Variants of a nanobody against a Pseudomonas DUF3077 protein

The nanobody covers a helical surface of a DUF3077 domain-containing protein from Pseudomonas, where glutamates and aspartates lie alongside a tyrosine, aliphatic side chains and a stretch rich in alanine and glycine. All structures and binding outcomes described here are computed predictions, unsupported by affinity measurements.

Target sequence: MCNDPCNPSVKLFSVRPDVNTEALLANAYETIAGAGAMTNEFAETLPSQQRYLALAIQQMIELGLMLVEAAQDRVDQAA

Starting nanobody: DVQLVESGGGLVQPGGSLRLSCAASGFTFSDYRMGWFRQAPGKEREFIGAITRGGRFAFYAVSVKGRFTISRDNSKNTLYLQMNSLRPEDTAVYYCAATTSVLVWNRAKYAYWGQGTLVTVSS

Predicted structure:
């Protein structure tokens, strides 16, 4: 039995107010990691000058992932 | 001496399942994010997915999401890959690897690699 409707075609992107912090962090991790992986693939197709911007974006994503993981660790310790 | 040793590969029919294991030694397993990669003949090594140090969160390549599940047991220093609904295109040598980087999709960030285990999906 799923916590959400079992029909994905009716889902809308929203943050439900009663979703616990661990589930929020799991979704944030997956979203940001996906963006990082896509940016990495994009950067590898670019000439060197254009690649610099994509790699700078990846550095920002790296910092975001470190923060999400730190938040996940703190939720685990509080529990 | 660091070692990553994959096991559980073999021949399986399309639609079947396999579970791979990766035994780790020589480093503090729980400090590392762990990834699975695969390499089909004539192709480059492909990222499949990775799991956080605590094992609670995983990120998967689109090609395997929903079919493969990564888990780890830090008390046994072991990484797992559950592969379901296998297809002939999943045929490859599967590698486990370890990184300290959050950039888990980036093959270049992985410091330690296993020697691989062969999975063949054929009717």

Numbering is sequential along each chain and follows no antibody scheme. Initially, binder Arg33 in CDR1, Arg53 and Arg56 in CDR2, and framework Lys65 form salt bridges with the target. Binder Phe57 and Phe59 in CDR2 and Val102, Leu103 and Trp105 in CDR3 supply nonpolar contacts.

1. G54K replaces a CDR2 glycine that has no steady contact with the target. Predicted affinity rises, making this variant the best design so far. Lys54 forms salt bridges with target Asp73 and Asp76, while binder Arg56 shifts its packing from target Asp76 to Gln72. The gain probably comes from placing a flexible, positive side chain beside the acidic pair.

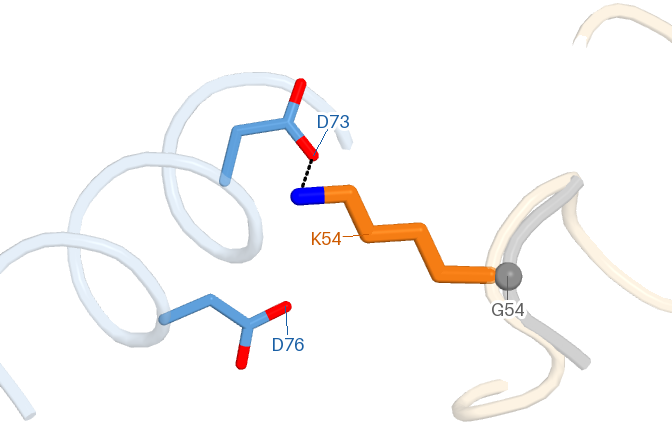
G54K is shown with the old residue in gray, the new in orange, and target Asp73 and Asp76 in blue. Here and below, any dashes link polar atoms that lie close in one sampled model; the discussion ignores those that don't recur across predictions.

2. A58T/V102A/W105H alters CDR2 and CDR3. Ala58 grazes target Tyr29 and Glu30, Val102 rests against target Glu62, Leu65 and Met66, and Trp105 covers target Ala33, Gly36, Ala37, Asn40 and Leu65. The variant is a much poorer predicted binder. It cannot be placed reliably on the target, so lost nonpolar surface is only a possible explanation.

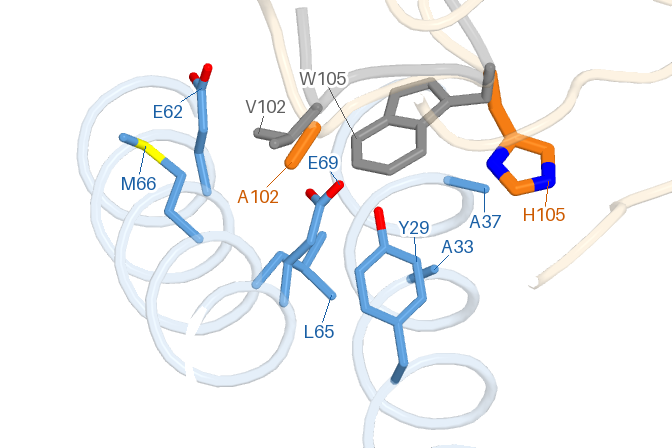
W105H and V102A are shown with target residues including Ala33, Ala37, Glu62 and Leu65.

3. A58T alone enlarges the alanine at the edge of target Tyr29 and Glu30. Predicted affinity falls sharply. Thr58 makes no lasting target contact, and binder Arg56 gains packing against target Asp76. These small differences do not explain so large a loss.

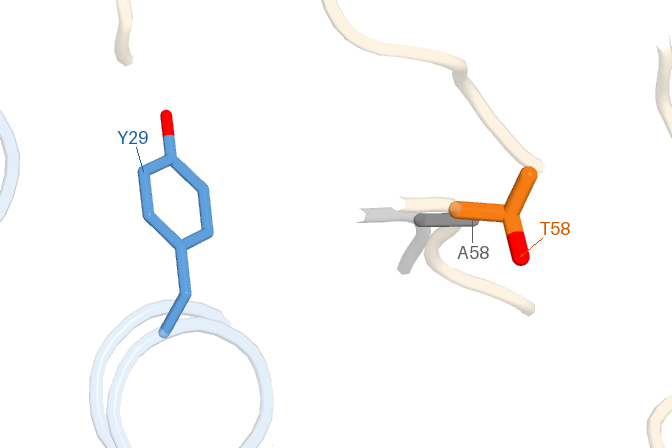
A58T is shown beside target Tyr29.

4. A58T/V102A pairs that swap with shortening of the valine against target Glu62, Leu65 and Met66. Predicted affinity is essentially unchanged, and the G54K design stays ahead. Ala102 retains only target Leu65, binder Ser101 gains a hydrogen bond to target Glu62, and the CDR2 salt bridges rearrange. Comparison with variant 3 suggests that V102A offsets the cost of threonine.

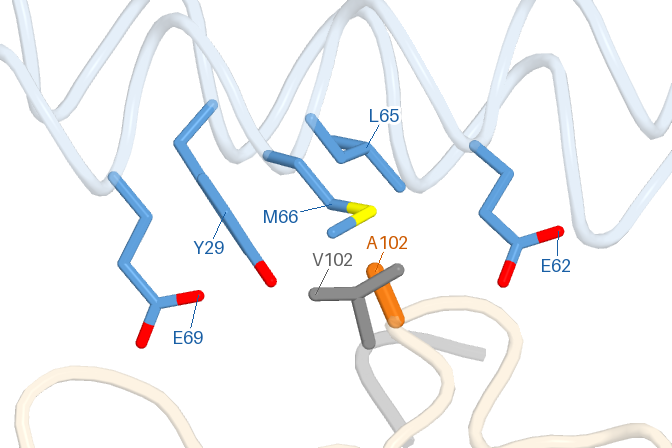
V102A is shown with target Tyr29, Glu62, Leu65, Met66 and Glu69.

5. T52I/R56H/F59W is confined to CDR2. Thr52 contacts target Tyr29 and Glu69, Arg56 pairs with target Glu22 and Asp76, and Phe59 lies over target Ala33, Gly34 and Ala37. Together the swaps are expected to hurt greatly. No dependable binding geometry emerges; lost charge and added bulk are both plausible causes.

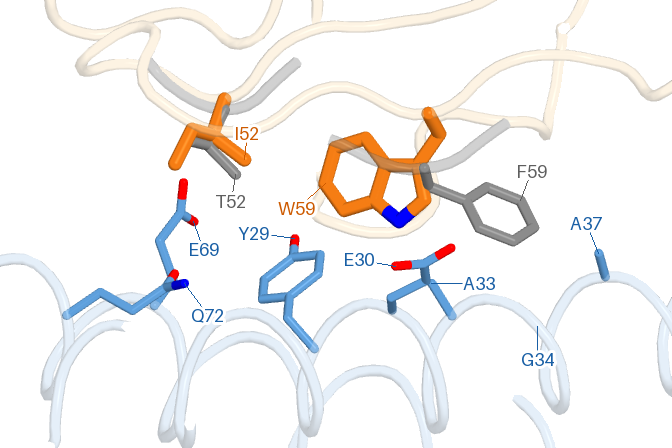
F59W and T52I are shown with target residues including Tyr29, Ala33, Gly34 and Glu69.

6. V102A/N106I trims the valine touching target Glu62, Leu65 and Met66 and replaces a CDR3 asparagine with no steady partner. The variant is a better predicted binder, and both swaps are carried forward. Ala102 keeps target Leu65, Ile106 meets target Asn40, and binder Ser101 again hydrogen-bonds to target Glu62, although binder Lys54 loses its bridge to target Asp76. Alanine may let the loop settle while isoleucine adds contact, but their contributions are not separated.

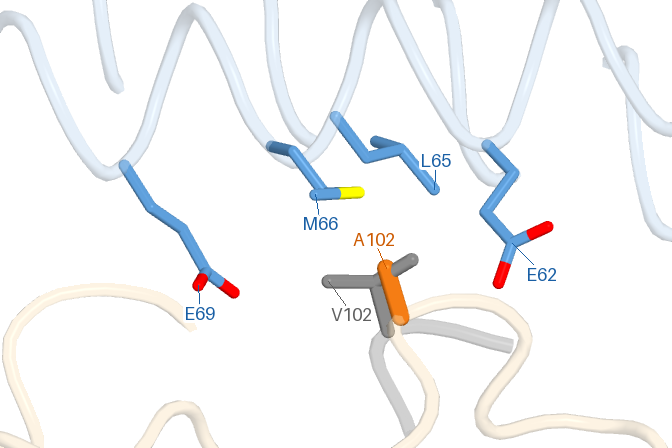
V102A is shown with target Glu62, Leu65, Met66 and Glu69.

7. R33Y/F57L/A58T replaces the arginine paired with target Glu69, the phenylalanine nestled among target Leu25, Ala26, Tyr29, Val68, Glu69 and Gln72, and the alanine near target Tyr29. Predicted affinity falls. Tyr33 contacts and hydrogen-bonds to target Glu69, Leu57 reaches only target Tyr29 and Glu30, and Thr58 has no steady partner. Lost charge and reduced packing may contribute, as may the threonine.

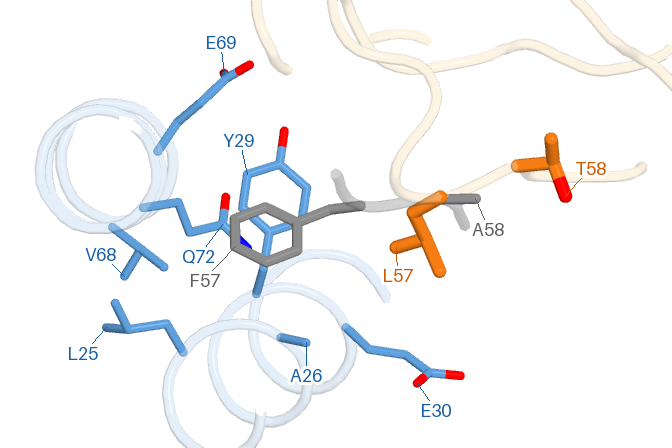
F57L and A58T are shown with target residues including Leu25, Tyr29, Glu30 and Val68.

8. T52S/F59S/W105L shrinks Thr52, beside target Tyr29 and Glu69, and both aromatic residues covering the target helix around Ala33 and Ala37. The result is a poorer predicted binder. Ser52 only brushes target Glu69, Ser59 contacts target Glu30, and Leu105 keeps just target Ala33 and Ala37. Small target side chains leave a shallow surface that broad rings probably cover better.

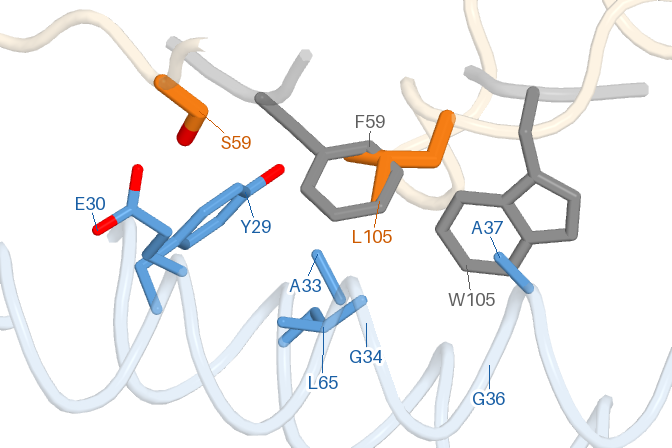
W105L and F59S are shown with target residues including Glu30, Ala33, Gly36 and Ala37.

9. T52S/F57H/L103I changes Thr52 and Phe57, which both touch target Tyr29 and Glu69, and Leu103, which lies against target Gln58 and Glu62. Predicted affinity falls steeply. The modelled complex is too uncertain to assign contacts, though polar histidine may be ill suited to the largely nonpolar site of Phe57.

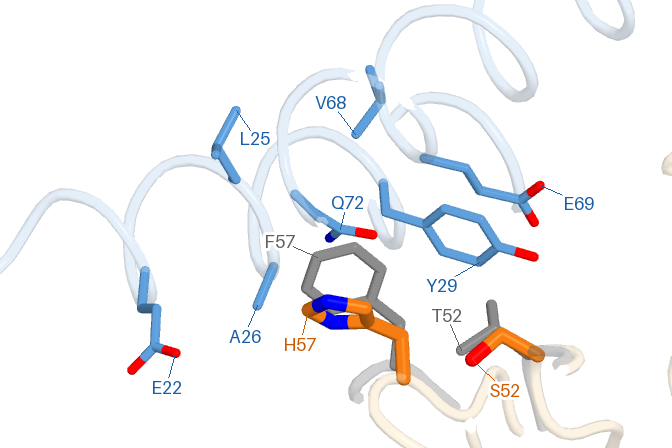
F57H and T52S are shown with target residues including Leu25, Tyr29, Val68 and Glu69.

10. T52I/A58E/A102K alters Thr52 against target Tyr29 and Glu69, Ala58 near the same tyrosine, and Ala102 against target Leu65. This variant is a far poorer predicted binder, with no trustworthy placement. Glu58 might be repelled by the acidic surface and Lys102 might be too long for its site, but neither effect is isolated.

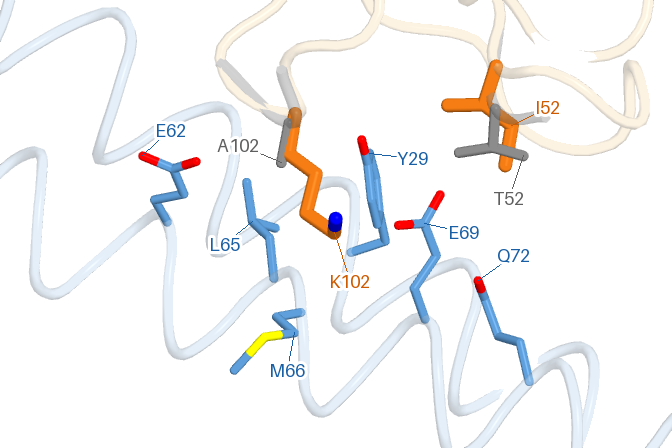
A102K and T52I are shown with target residues including Tyr29, Glu62, Leu65 and Glu69.

11. A58T is now made alone in the design carrying G54K/V102A/N106I, where Ala58 lightly touches target Tyr29. The swap is expected to hurt. Thr58 finds no steady partner, binder Arg53 and Arg56 gain salt bridges to target Asp73, and the latter arginine loses target Glu22. Binder Thr52 and Lys54 also lose packing, suggesting an indirect effect on how CDR2 sits.

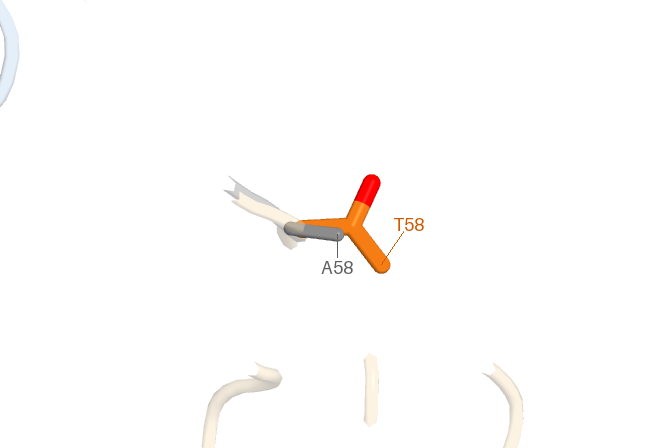
A58T is shown with the old binder laid onto the new pose and no target residue near enough to draw.

12. W105L replaces the tryptophan that spans target Ala33, Gly36, Ala37, Asn40 and Leu65 and hydrogen-bonds to the backbone of that glycine. Predicted affinity falls. Leu105 retains only target Ala33 and Ala37, and binder Phe59 slips from its patch to target Glu30. Leucine lacks the indole's breadth and hydrogen-bond donor, and the ring may also help position Phe59.

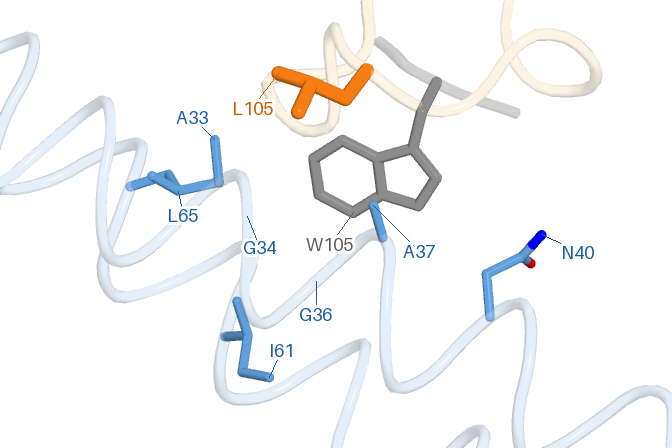
W105L is shown with target residues including Ala33, Gly36, Ala37, Asn40 and Leu65.

13. R33H/L103Y exchanges the arginine bridging to target Glu69 and the leucine against target Gln58 and Glu62. The pair is expected to hurt severely. Without a reliable model of the complex, the cause remains open, although a short, mostly neutral histidine is unlikely to preserve the salt bridge.

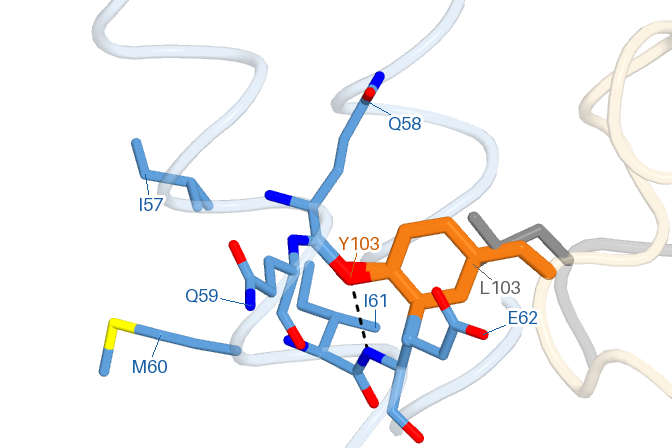
L103Y is shown with target residues Ile57 through Glu62.

14. T52N/A58T/V104T changes Thr52, which rests on target Tyr29 and Glu69, along with Ala58 and the CDR3 residue Val104, both on the fringe of that tyrosine. Predicted affinity rises, and all three swaps enter the best design so far. Asn52 and Thr58 make only glancing contacts, and Thr104 makes none that persist. The contacts do not explain the gain, nor why a swap unfavorable on its own is accommodated here.

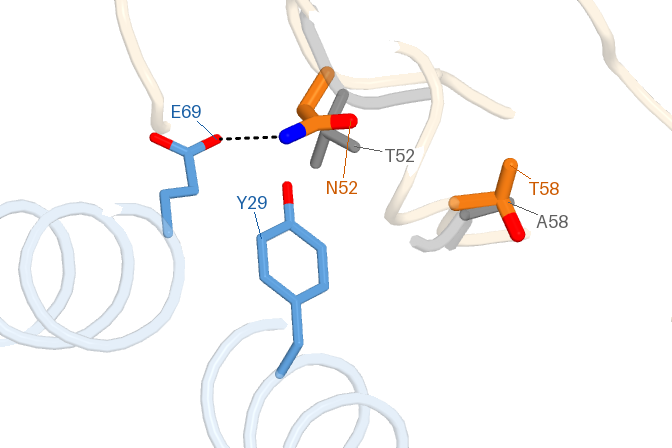
T52N and A58T are shown with target Tyr29 and Glu69.

15. N52Y puts a ring in place of the asparagine that skims target Tyr29 and Glu69. The variant is a poorer predicted binder. Yet Tyr52 lies against target Glu69 and hydrogen-bonds to target Asp73, which also gains a salt bridge from binder Arg53. The added contacts do not account for the loss; stripping water from acidic groups may cost more than they return.

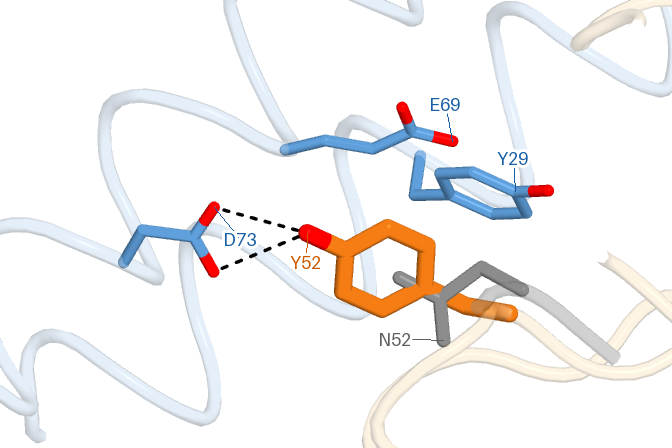
N52Y is shown with target Tyr29, Glu69 and Asp73.

16. R33N/F57S/L103Y replaces the arginine paired with target Glu69, the phenylalanine reaching from target Leu25 to Val68, and the leucine beside target Gln58 and Glu62. Predicted affinity falls greatly. Asn33 scarcely reaches target Glu69, and Ser57 keeps only target Tyr29 and a hydrogen bond to Gln72. Tyr103 adds hydrogen bonds to target Glu62 and the backbone of target Gln58 and Gln59, apparently too little to replace the lost charge and packing.

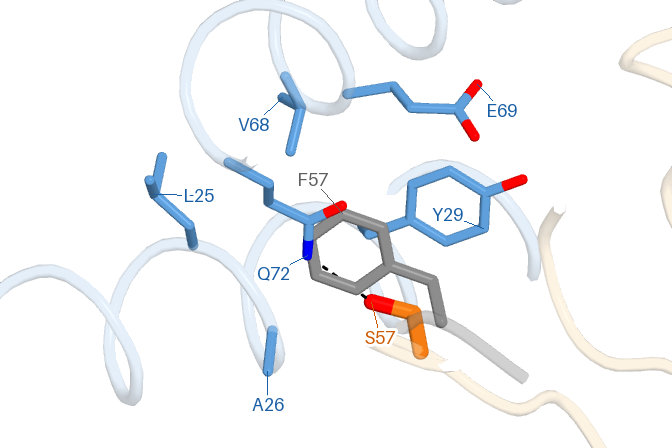
F57S is shown with target Leu25, Ala26, Tyr29, Val68, Glu69 and Gln72.

17. R56H/F57Y/F59R changes the arginine bridging target Glu22 and Asp76 and the phenylalanines seated around target Tyr29 and Ala33, respectively. This is a much poorer predicted binder. His56 offers only a hydrogen bond to target Asp76, Tyr57 retains target Ala26 and Gln72, and Arg59 retains target Ala33. Binder Lys65 also loses its bridge to target Glu30, and binder Trp105 its hydrogen bond to target Gly36. Weaker charge pairing and packing probably both contribute.

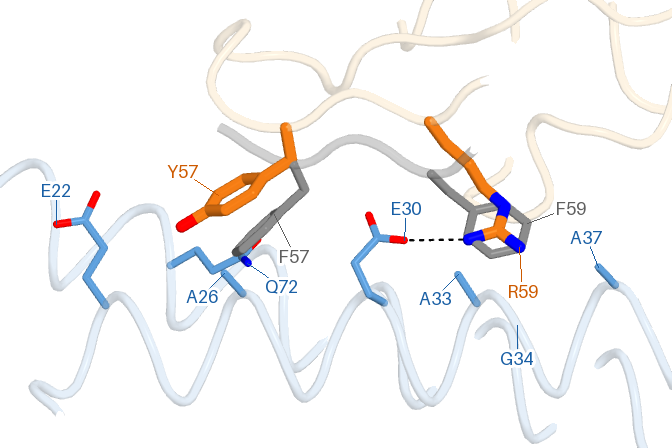
F57Y and F59R are shown with target residues including Ala26, Ala33, Ala37 and Gln72.

The best design overall is variant 14, which carries T52N/G54K/A58T/V102A/V104T/N106I. It is a far better predicted binder than the starting nanobody, and its interface is modelled with confidence.

Final sequence: DVQLVESGGGLVQPGGSLRLSCAASGFTFSDYRMGWFRQAPGKEREFIGAINRKGRFTFYAVSVKGRFTISRDNSKNTLYLQMNSLRPEDTAVYYCAATTSALTWIRAKYAYWGQGTLVTVSS

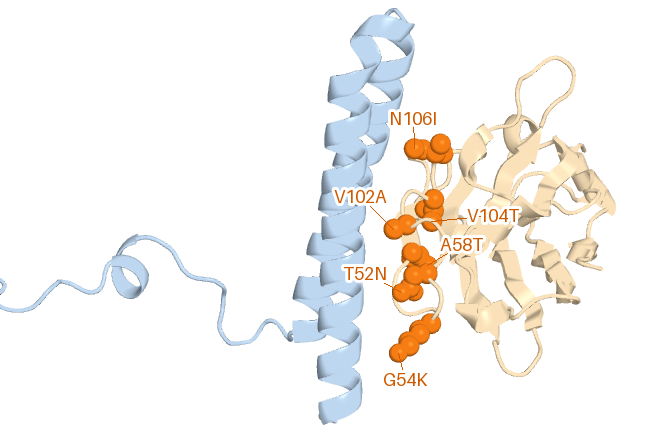
The final complex is shown with the target in pale blue, the binder in pale orange, and side chains that differ from the start as orange spheres.

Against this target, the predictions favor long, positive side chains facing the acidic residues. Binder Arg33 and Arg53 pair with target Glu69, binder Lys54 with target Asp73, binder Arg56 with target Glu22 and Asp76, and binder Lys65 with target Glu30. Of these, only Lys54 has its benefit isolated by a single swap.

They also favor broad, hydrophobic rings on the binder: Phe57 among target Leu25, Tyr29 and Val68, and Phe59 and Trp105 over the small residues around target Ala33 and Ala37. The evidence is most direct for Trp105, since the phenylalanines change only in combinations. Near target Glu62 and Leu65, the preferred CDR3 has a hydrogen-bonding Ser101, a small Ala102 and an aliphatic Leu103.

The predictions disfavor combinations that remove the arginines or make the rings smaller or more polar, as well as tyrosine at binder position 52. Threonine at binder position 58 is expected to hurt alone and is tolerated only alongside certain other swaps, so even a residue at the margin of the interface needs to be judged in context.